# Sequence variants of a nanobody against an Sm domain-containing protein

The target was the Sm domain-containing protein from *Nosema bombycis*, shown here as a sequence that may be one domain of it.

Target sequence: MKNGLVNFLKKLINESVSLETKDNLTIKGIIIKVDKFSNLHLKDVKIGDSNLEKLNIKGSNIRYIQFRENKI

Starting nanobody, with both chains numbered sequentially as shown: QVKLEESGGGLVQAGRSLRLSCAASEHLLSLSSMGWFRQAPGKERESVAVIFIVEDILSYADSVKGRFTISRDNAKKTLYLQMNSLKPEDTAVYYCAALSRDADDWDSWGQGTQVTVSS

Folding the sequences together gives this model.
């Protein structure tokens, strides 16, 4: 059961990312966990003016991922 | 394995644009992902932009977001990288890569195309 997106996201665990959802919401946070269904667990999350300690995001809701170059 | 061939590299001045193309030997829908990577002299190869074919998700490195755009033309079996507002630090050999649906890691690579950005 191979999933290129899951494998890519797992290489970004502990990295700060910026995500844009299909609802045009920008979410920044640190990836702490990725499951086999491409769901992300983030910590230190910022959404607009809001800050959250943790947030879970379904991978199917992601449109864009912005990541640091030194991984993958 | 799919065969990949890059083109479009060259020498350009900072602030200008280039468009890289990557021709694939198979339909892009047969792949899990395609992407652009780059390697500058003395540095490790790094990912620049990735497209997840089925999910239609795009991913960009921080340093290129807003300047580079990955795209594809399924009819032409071609992946593109539009590189705008080029900087000297973008100088590198750029590689096209593909991930087969059954592979654990990027399993097809092009030969690379040199991009040199002068100040």
């Amino acid at each position: 059961m191979k999933n290129g997106l899951v494998n890519f996201l797992k290489k970004l665990i502990n990295e700060s990312v910026s995500l844009e959802t299909k609802d045009n919401l920008t979410i920044k946070g640190i990836i702490i966990k990725v499951d086999k269904f491409s769901n992300l667990h983030l910590k230190d999350v910022k959404i607009g003016d809001s800050n959250l300690e943790k947030l879970n995001i379904k991978g199917s809701n992601i449109r864009y991922i912005q990541f640091r170059e030194n991984k993958i | 394995q799919v065969k990949l061939e890059e083109s479009g590299g060259g020498l350009v001045q900072a602030g200008r644009s280039l468009r890289l193309s990557c021709a694939a030997s198979e339909h892009l829908l047969s792949l899990s992902s395609m992407g652009w990577f780059r390697q500058a002299p003395g540095k490790e190869r790094e990912s620049v932009a990735v497209i997840f074919i089925v999910e239609d998700i795009l991913s960009y490195a921080d340093s290129v977001k807003g300047r580079f755009t990955i795209s594809r033309d399924n009819a032409k079996k071609t992946l593109y990288l539009q590189m705008n507002s080029l900087k000297p630090e973008d100088t590198a050999v750029y590689y096209c890569a593909a991930l087969s649906r059954d592979a654990d890691d990027w399993d097809s690579w092009g030969q690379g195309t040199q991009v040199t950005v002068s100040s």

Both the interfaces and their effects on binding were computed, by scoring complexes that a model had generated; nothing here was measured.

## Tryptophan at Leu58 and aspartate at Ser59

The first design carried tryptophan in place of Leu58 and aspartate in place of Ser59, both in CDR2. It is expected to be a weaker binder than the starting nanobody, which remained the current lead. In that lead, the backbone of Leu58 hydrogen-bonded with the backbone of target residues Arg63 and Ile65, and its side chain rested on target Tyr64. Ser59 packed against target Phe8 and Phe67, and its side chain hydrogen-bonded to the backbone of Ile65. The model could not place the variant with confidence, so no new contacts can be described. A charged aspartate probably suits the two phenylalanines poorly, but the mutations were not separated.

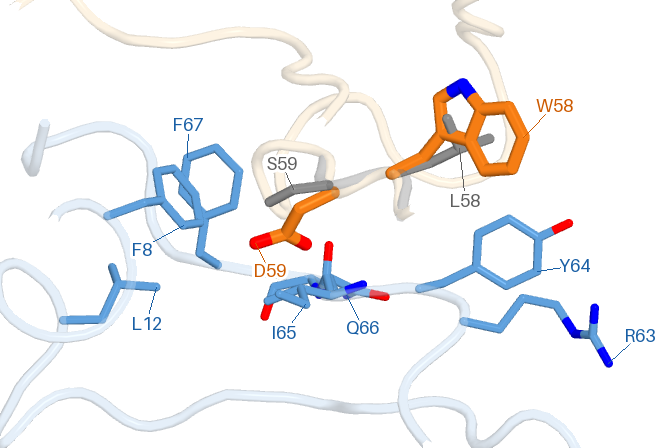
Tryptophan in place of Leu58 and aspartate in place of Ser59, with the old side chains in gray, the new ones in orange and target residues including Phe8, Tyr64, Ile65 and Phe67 in blue. The close-ups each come from a single predicted structure, whose polar contacts are dashed; the description keeps to bonds found in a majority of the models.

## Tryptophan at Leu58 and glutamate at Arg101

The next design combined tryptophan in place of Leu58 with glutamate in place of Arg101, a CDR3 residue. Predicted affinity fell, and the starting nanobody stayed in the lead. Leu58 held the backbone pairing and the Tyr64 contact already described, while Arg101 made only slight contact with target Lys2. A glutamate near that lysine would bring opposite charges together, yet no such gain appeared in the ranking. The modelled complex was too uncertain to show what either new side chain did, and the contacts do not explain the result.

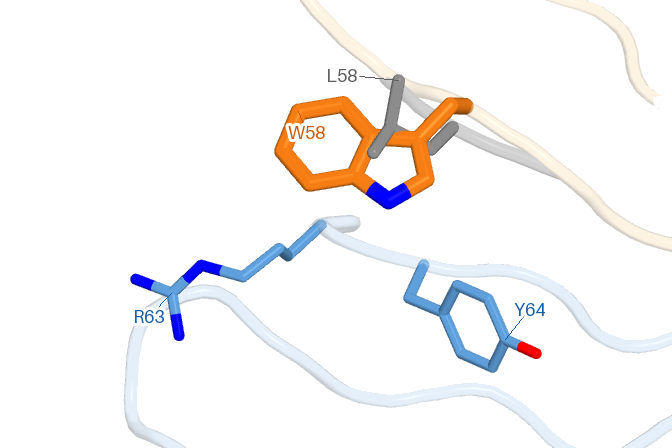
Tryptophan in place of Leu58, shown near target residues Arg63 and Tyr64.

## Threonine at Phe52

Threonine in place of Phe52, a single mutation in CDR2, is expected to hurt binding, so the current lead was unchanged. Phe52 had lain against target Gly4, Leu5 and Phe8, a largely nonpolar patch on the target's helical side. No reliable position emerged for the threonine variant, and its own contacts are therefore unknown. The likeliest reason for the loss is that threonine is smaller and more polar than phenylalanine, and so offers less nonpolar surface to this patch.

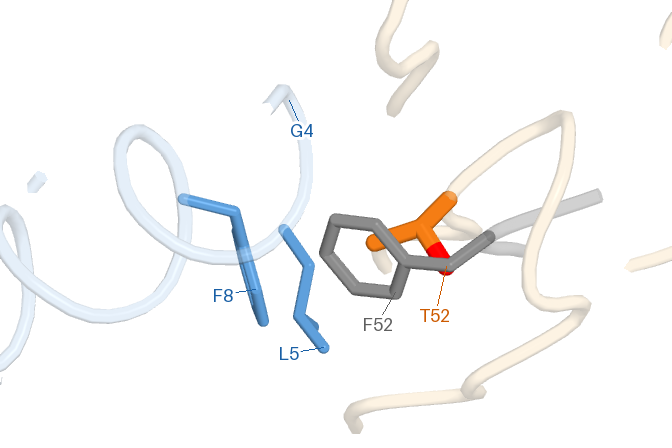
Threonine in place of Phe52, with target residues Gly4, Leu5 and Phe8.

## Isoleucine at Phe52

With isoleucine in place of Phe52, the design was again predicted to bind less well than the current lead, and the phenylalanine was kept. The residue being replaced was the same one that covered target Gly4, Leu5 and Phe8. Isoleucine is nonpolar, so polarity cannot account for this result. It is, however, smaller than phenylalanine and lacks the aromatic ring, which may be what the patch missed. This too is an inference, because the model gave no dependable view of the altered interface.

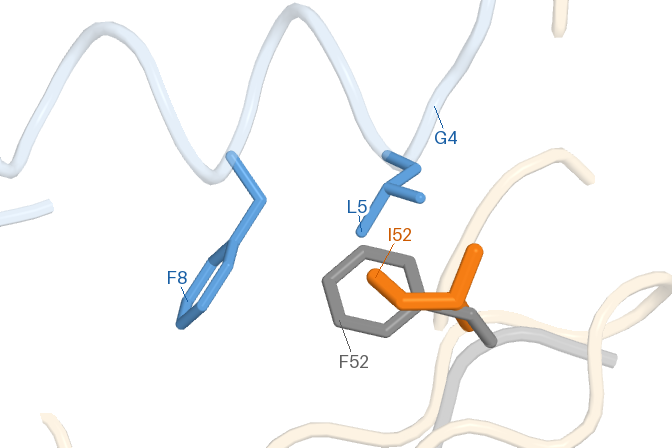
Isoleucine in place of Phe52, with target residues Gly4, Leu5 and Phe8.

## Leucine at Arg101

Leucine in place of Arg101 in CDR3 is expected to make a weaker binder, and the starting nanobody continued as the current lead. This was a single mutation, so the predicted loss belongs to it alone. Its cause is harder to name. Arg101 had only grazed target Lys2, another positively charged residue, and removing the arginine might have been thought harmless. The variant's pose was not modelled with confidence, and the recorded contacts leave the outcome unexplained.

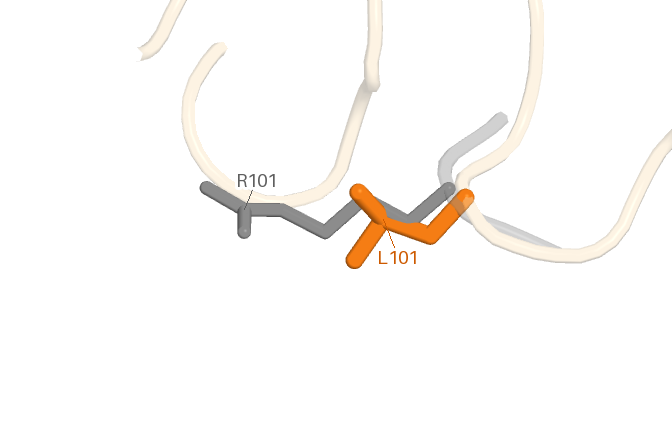
Leucine in place of Arg101, with no target residue close enough to be drawn.

## Arginine at Asp56 and tyrosine at Leu58

This design had arginine in place of Asp56 and tyrosine in place of Leu58, neighbouring positions in CDR2. It is expected to be a stronger binder, and both mutations passed into a new current lead. Asp56 had made no steady contact with the target; Arg56 lightly touched target Arg63. Tyr58 preserved the backbone hydrogen bonds with Arg63 and Ile65, kept the contact with Tyr64 and added packing on Arg63. Elsewhere, the binder's Val50 now met target Phe8, and its Asp62 lay against target Arg68. The broader reach of the tyrosine side chain may have contributed, but the two mutations were made together and neither can claim the gain.

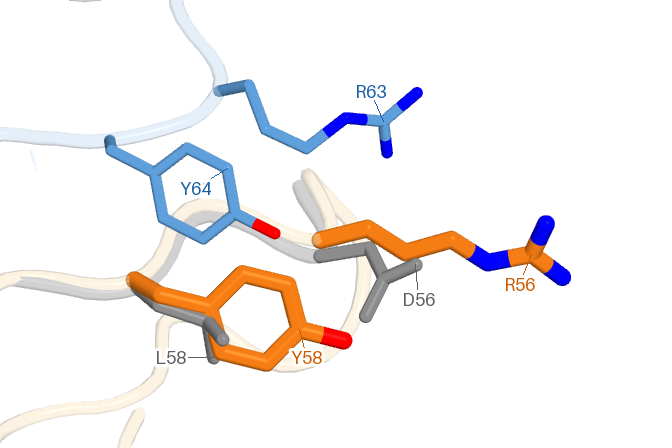
Tyrosine in place of Leu58 and arginine in place of Asp56, with target residues Arg63 and Tyr64.

## Glycine at Tyr58 and aspartate at Ser59

Glycine in place of Tyr58, together with aspartate in place of Ser59, is expected to hurt binding badly. The current lead kept its tyrosine and serine. Tyr58 had packed on target Arg63 and Tyr64 while its backbone paired with Arg63 and Ile65. Ser59 had sat against Phe8 and Phe67, with a side-chain hydrogen bond to the backbone of Ile65. No confident model of the variant was available. Glycine has no side chain with which to cover Arg63 and Tyr64, which probably accounts for part of the loss; how much came from the aspartate cannot be told.

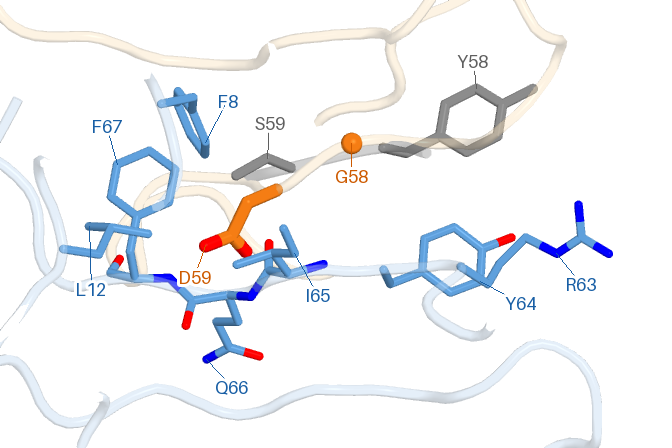
Glycine in place of Tyr58 and aspartate in place of Ser59, with target residues including Phe8, Arg63, Tyr64, Ile65 and Phe67.

## Isoleucine at Leu28 and serine at Ala103

Here isoleucine replaced Leu28 in CDR1 and serine replaced Ala103 in CDR3. Predicted affinity rose, and the pair was carried forward in a new current lead. Position 28 had no steady contact with the target before or after the change. Ala103 had touched target Lys2 and Asn7 lightly, whereas Ser103 touched only Lys2, and just as lightly. The contact between the binder's Val50 and target Phe8 was also lost. On paper the interface had shrunk slightly, so the contacts do not explain the improvement, and the two mutations cannot be told apart.

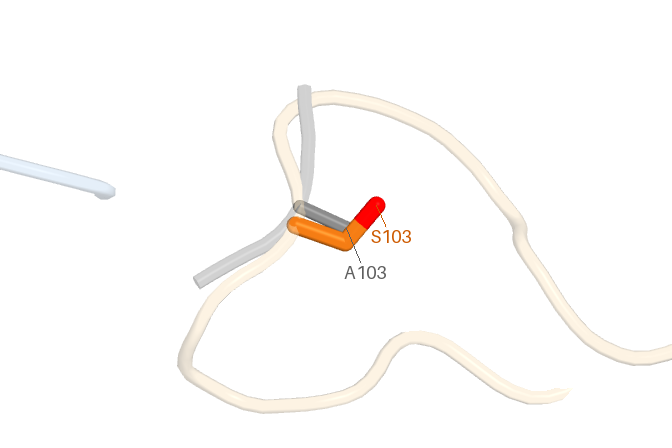
Serine in place of Ala103, with no target residue close enough to be drawn.

## Histidine at Ile57 and glutamate at Ser103

Histidine in place of Ile57 and glutamate in place of Ser103 gave a design with much lower predicted affinity, and the current lead stood. Ile57, in CDR2, had been surrounded by target Leu5, Ile62 and Ile65, while Ser103 in CDR3 only brushed Lys2. The model offered no pose firm enough to show where the new side chains went. Histidine is more polar than isoleucine and is probably a poor match for three aliphatic neighbours. That remains a partial account, since the glutamate was introduced at the same time.

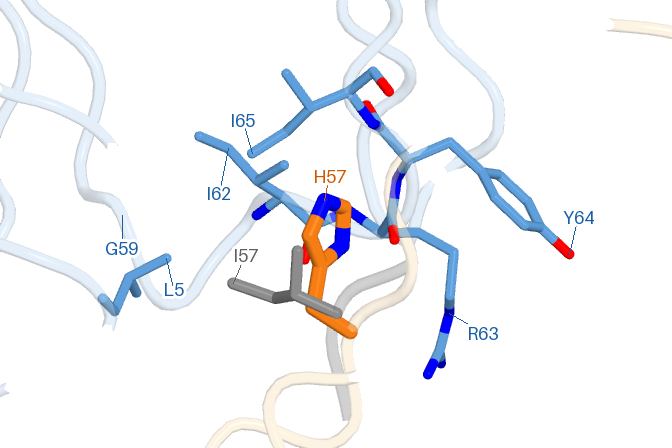
Histidine in place of Ile57, with target residues including Leu5, Ile62 and Ile65.

## Leucine at Phe52

Leucine in place of Phe52 is expected to be far weaker than the current lead, which therefore retained its phenylalanine. This time the interface could be described. Leu52 still packed on target Leu5 and Phe8, but the contact with Gly4 was gone. The binder's Val50 gained contact with Phe8, while two interactions disappeared: the salt bridge from the binder's Arg38 to target Glu69, and the hydrogen bond from the backbone of Arg56 to target Arg63. As with isoleucine, the smaller side chain without a ring probably filled the site less well.

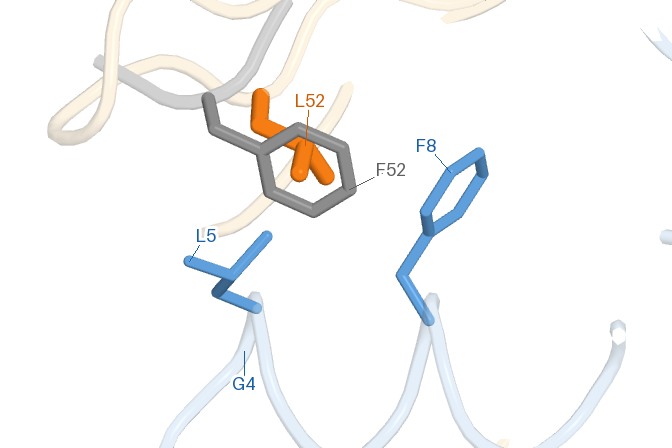
Leucine in place of Phe52, with target residues Gly4, Leu5 and Phe8.

## Arginine at Asp104

A single charge reversal in CDR3, arginine in place of Asp104, is expected to hurt binding severely. The current lead kept the aspartate. Asp104 had packed on target Lys2 and formed a salt bridge with it. Arg104 lost both interactions and made only a faint contact with target Asn7. Placing a positive charge near Lys2, where a negative one had been, is the likely reason for the drop.

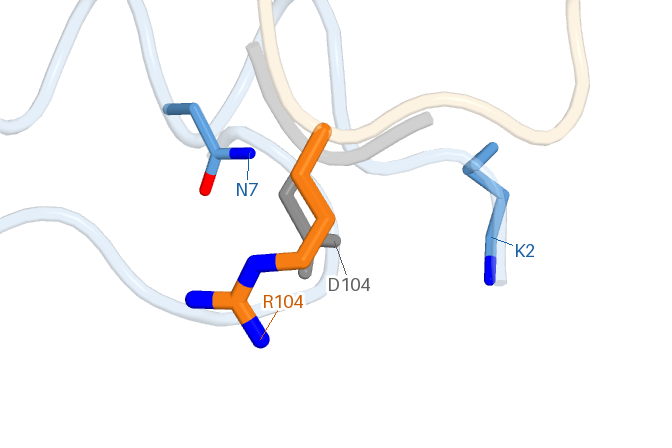
Arginine in place of Asp104, with target residues Lys2 and Asn7.

## Glutamate at Asp102

Glutamate in place of Asp102, also in CDR3, left predicted affinity essentially unchanged, and the current lead was not replaced. Asp102 had grazed target Lys2, and Glu102 did the same. The two side chains carry the same negative charge and differ by a small amount in length, which fits the flat result. At this position the extra length appears to bring neither benefit nor harm.

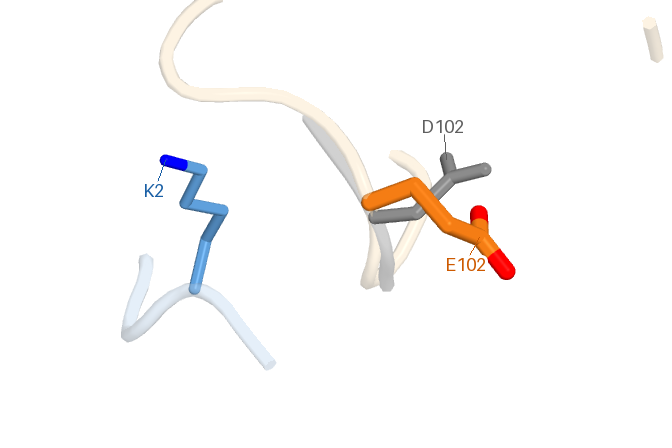
Glutamate in place of Asp102, with target residue Lys2.

## Threonine at Val50 and valine at Leu99

Threonine in place of Val50 in CDR2 and valine in place of Leu99 in CDR3 together are expected to help, and both entered a new current lead. Thr50 touched target Phe8 as lightly as Val50 had, and Val99 gave up a slight contact with Gly4. The larger changes lay elsewhere on the binder. The side chain of Glu46 gained a hydrogen bond to the backbone of target Asn70 and packed there instead of on Glu69. Asp62 exchanged its hydrogen bond to Gln66 for one from its side chain to the backbone of Glu69, and Phe52 no longer packed on Gly4. These gains and losses are mixed, and they do not show which mutation mattered.

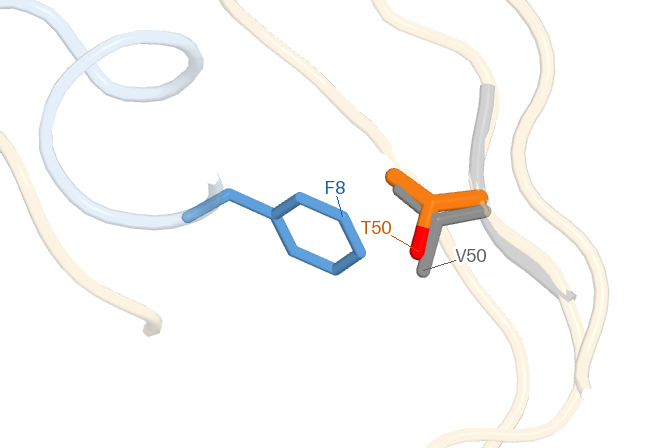
Threonine in place of Val50, with target residue Phe8.

## Phenylalanine at Trp106

Phenylalanine in place of Trp106 in CDR3 raised predicted affinity, and this single mutation was adopted into the current lead. Trp106 had barely met target Lys11, and Phe106 had no steady contact at all, so the benefit did not come from new contacts of its own. Around it, the binder's Asp104 began to pack on target Asn7, and its Asp62 was no longer flagged as sitting close to the like-charged Glu69. Relief of that repulsion may have helped, though the link to position 106 is indirect.

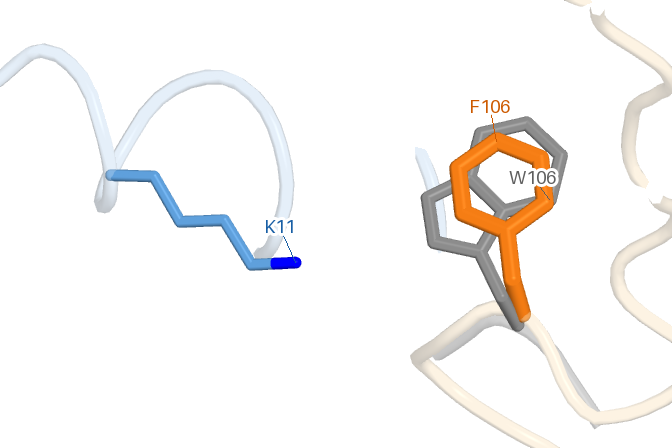
Phenylalanine in place of Trp106, with target residue Lys11.

## Tryptophan at Ile57 and glutamate at Asp104

The design with tryptophan in place of Ile57 and glutamate in place of Asp104 is expected to be a far weaker binder, and neither mutation was kept. Trp57 actually touched more of the target than Ile57 had: it still met Leu5, Ile62 and Ile65, added Leu9 and Gly59, and hydrogen-bonded through its side chain to the backbone of Gly59. Glu104 kept aspartate's contacts with Lys2 and Asn7. Against this, the backbone of the binder's Glu55 lost a hydrogen bond to Lys22, Tyr60 lost its packing on Tyr64, and Asp62 lost its bond to the backbone of Glu69. The bulk of tryptophan may have disturbed these neighbours, at a cost its own contacts did not repay.

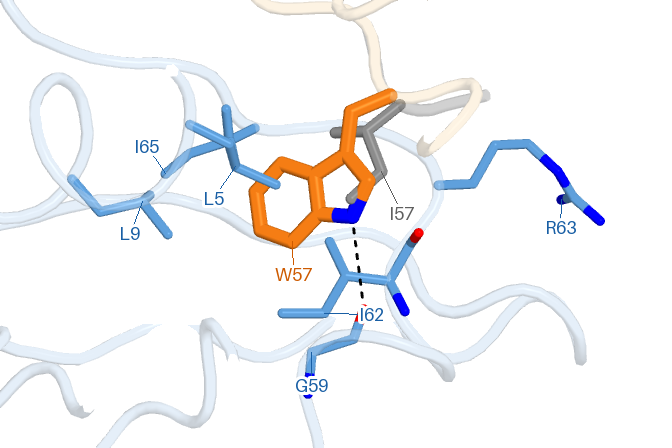
Tryptophan in place of Ile57, with target residues including Leu5, Leu9, Gly59, Ile62 and Ile65.

## Tyrosine at Arg56 and arginine at Tyr58

Exchanging two CDR2 residues, with tyrosine in place of Arg56 and arginine in place of Tyr58, is expected to weaken binding greatly. The current lead kept the original order. The backbone of Arg56 had hydrogen-bonded to target Arg63, which Tyr56 merely touched. Arg58 retained the backbone pairing with Arg63 and Ile65 and still packed on Tyr64, but no longer on Arg63. A second positive charge facing Arg63 is a plausible reason for that loss. Asp62 and Asp104 of the binder also lost contacts, with the backbone of Glu69 and with Asn7 respectively, and the two mutations cannot be weighed separately.

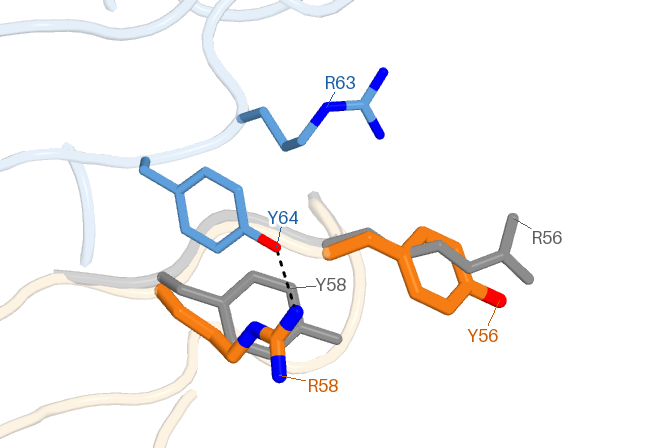
Arginine in place of Tyr58 and tyrosine in place of Arg56, with target residues Arg63 and Tyr64.

## Alanine at Ser59

Alanine in place of Ser59 is expected to help, and this single CDR2 mutation gave a new current lead. In the lead it replaced, Ser59 packed on target Phe8 and Phe67, and Ala59 did the same. The smaller, nonpolar side chain probably sits more comfortably against two phenylalanines than a hydroxyl group does. Other contacts shifted in both directions. The binder's Asp62 regained its hydrogen bond to Gln66 but lost the one to the backbone of Glu69, Glu46 lost its bond to the backbone of Asn70, and Tyr60 no longer packed on Tyr64.

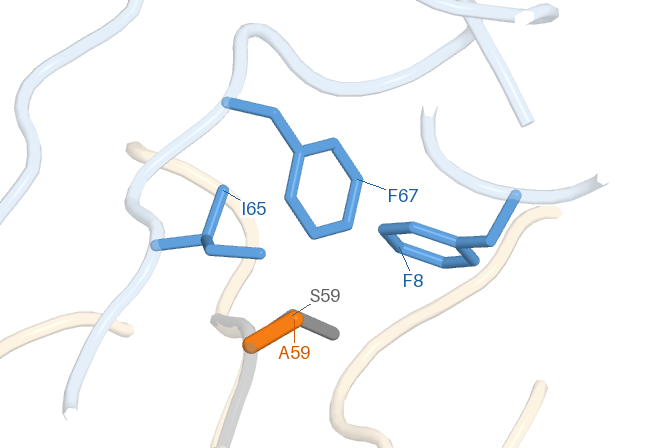
Alanine in place of Ser59, with target residues Phe8, Ile65 and Phe67.

## Leucine at Tyr58 and serine at Ala59

Leucine in place of Tyr58 and serine in place of Ala59 restored the starting residues at both positions. Predicted affinity fell sharply, and the current lead kept tyrosine and alanine. Leu58 held the backbone hydrogen bonds with target Arg63 and Ile65 and the contact with Tyr64, but lost the packing on Arg63. Ser59 rested on Phe8 and Ile65 rather than on Phe8 and Phe67. Arg56 lost its backbone hydrogen bond to Arg63, while Glu46 regained its bond to the backbone of Asn70. The smaller surface of leucine probably contributed, although the serine changed alongside it.

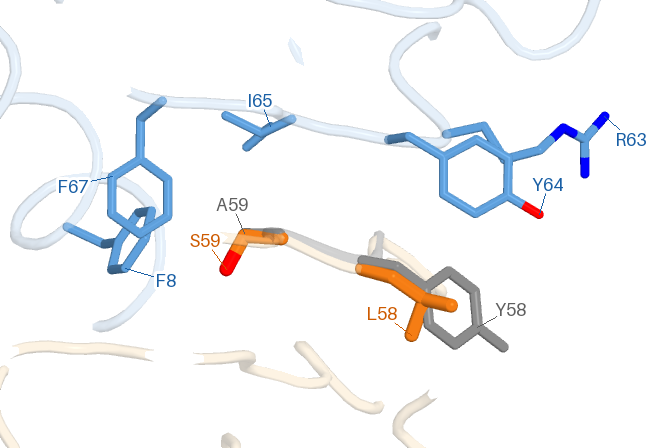
Leucine in place of Tyr58 and serine in place of Ala59, with target residues Phe8, Arg63, Tyr64, Ile65 and Phe67.

## Glutamine at Asp104

Glutamine in place of Asp104 made no real difference to predicted affinity, so the current lead kept its aspartate. Before the change, Asp104 packed on target Lys2 and Asn7, with a hydrogen bond from its backbone to Asn7. Gln104 kept that bond and the Asn7 contact but let go of Lys2, while the binder's Tyr60 regained contact with Tyr64. Losing the negative charge was apparently tolerable here, unlike reversing it.

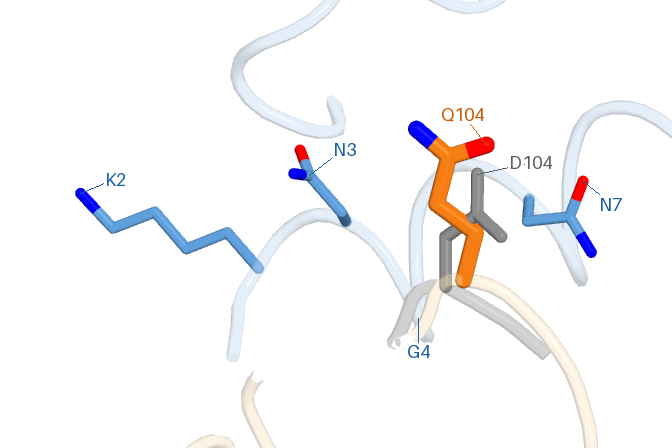
Glutamine in place of Asp104, with target residues Lys2, Asn3, Gly4 and Asn7.

## Final design

The best design overall was the lead established by alanine at position 59. Relative to the starting nanobody it carried Ile28, Thr50, Arg56, Tyr58, Ala59, Val99, Ser103 and Phe106, and it is expected to be a far stronger binder.

Final nanobody sequence: QVKLEESGGGLVQAGRSLRLSCAASEHILSLSSMGWFRQAPGKERESVATIFIVERIYAYADSVKGRFTISRDNAKKTLYLQMNSLKPEDTAVYYCAAVSRDSDDFDSWGQGTQVTVSS

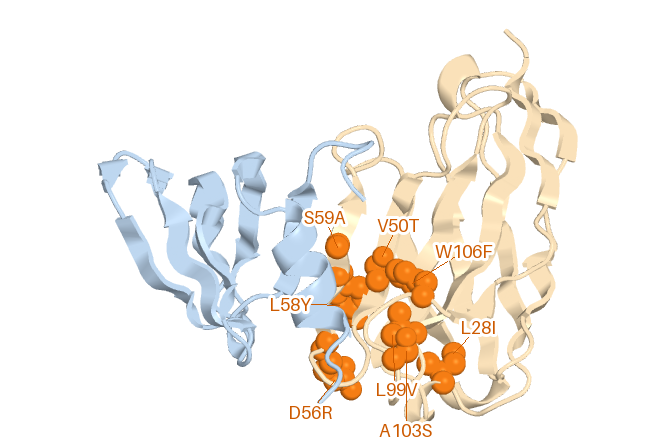
The whole final complex, with the target in pale blue, the binder in pale orange and the side chains that differ from the start as orange spheres.

## What this target wants from a binder

The predictions favor a binder whose CDR2 lies along the target strand from Arg63 to Phe67 and reaches the nonpolar residues beside it. Position 52 gives the clearest lesson: phenylalanine, against Leu5 and Phe8, outranked threonine, isoleucine and leucine, each tested alone. Position 59 wants something small and nonpolar against Phe8 and Phe67. Alanine alone improved on serine, and aspartate appeared only in designs that fell.

Position 58 favors tyrosine, which covers Arg63 and Tyr64 while its backbone pairs with the strand. Every test there included a second mutation, so this preference is likely rather than isolated. The same caution applies to isoleucine at position 57, among Leu5, Ile62 and Ile65, where both histidine and the larger tryptophan came with losses.

In CDR3, position 104 should avoid a positive charge near Lys2; aspartate and glutamine ranked alike. Arg101 is best left alone, though its contacts do not say why. Phenylalanine at position 106 is favored over tryptophan despite having no steady contact of its own, a reminder that touching more of the target did not always mean stronger predicted binding.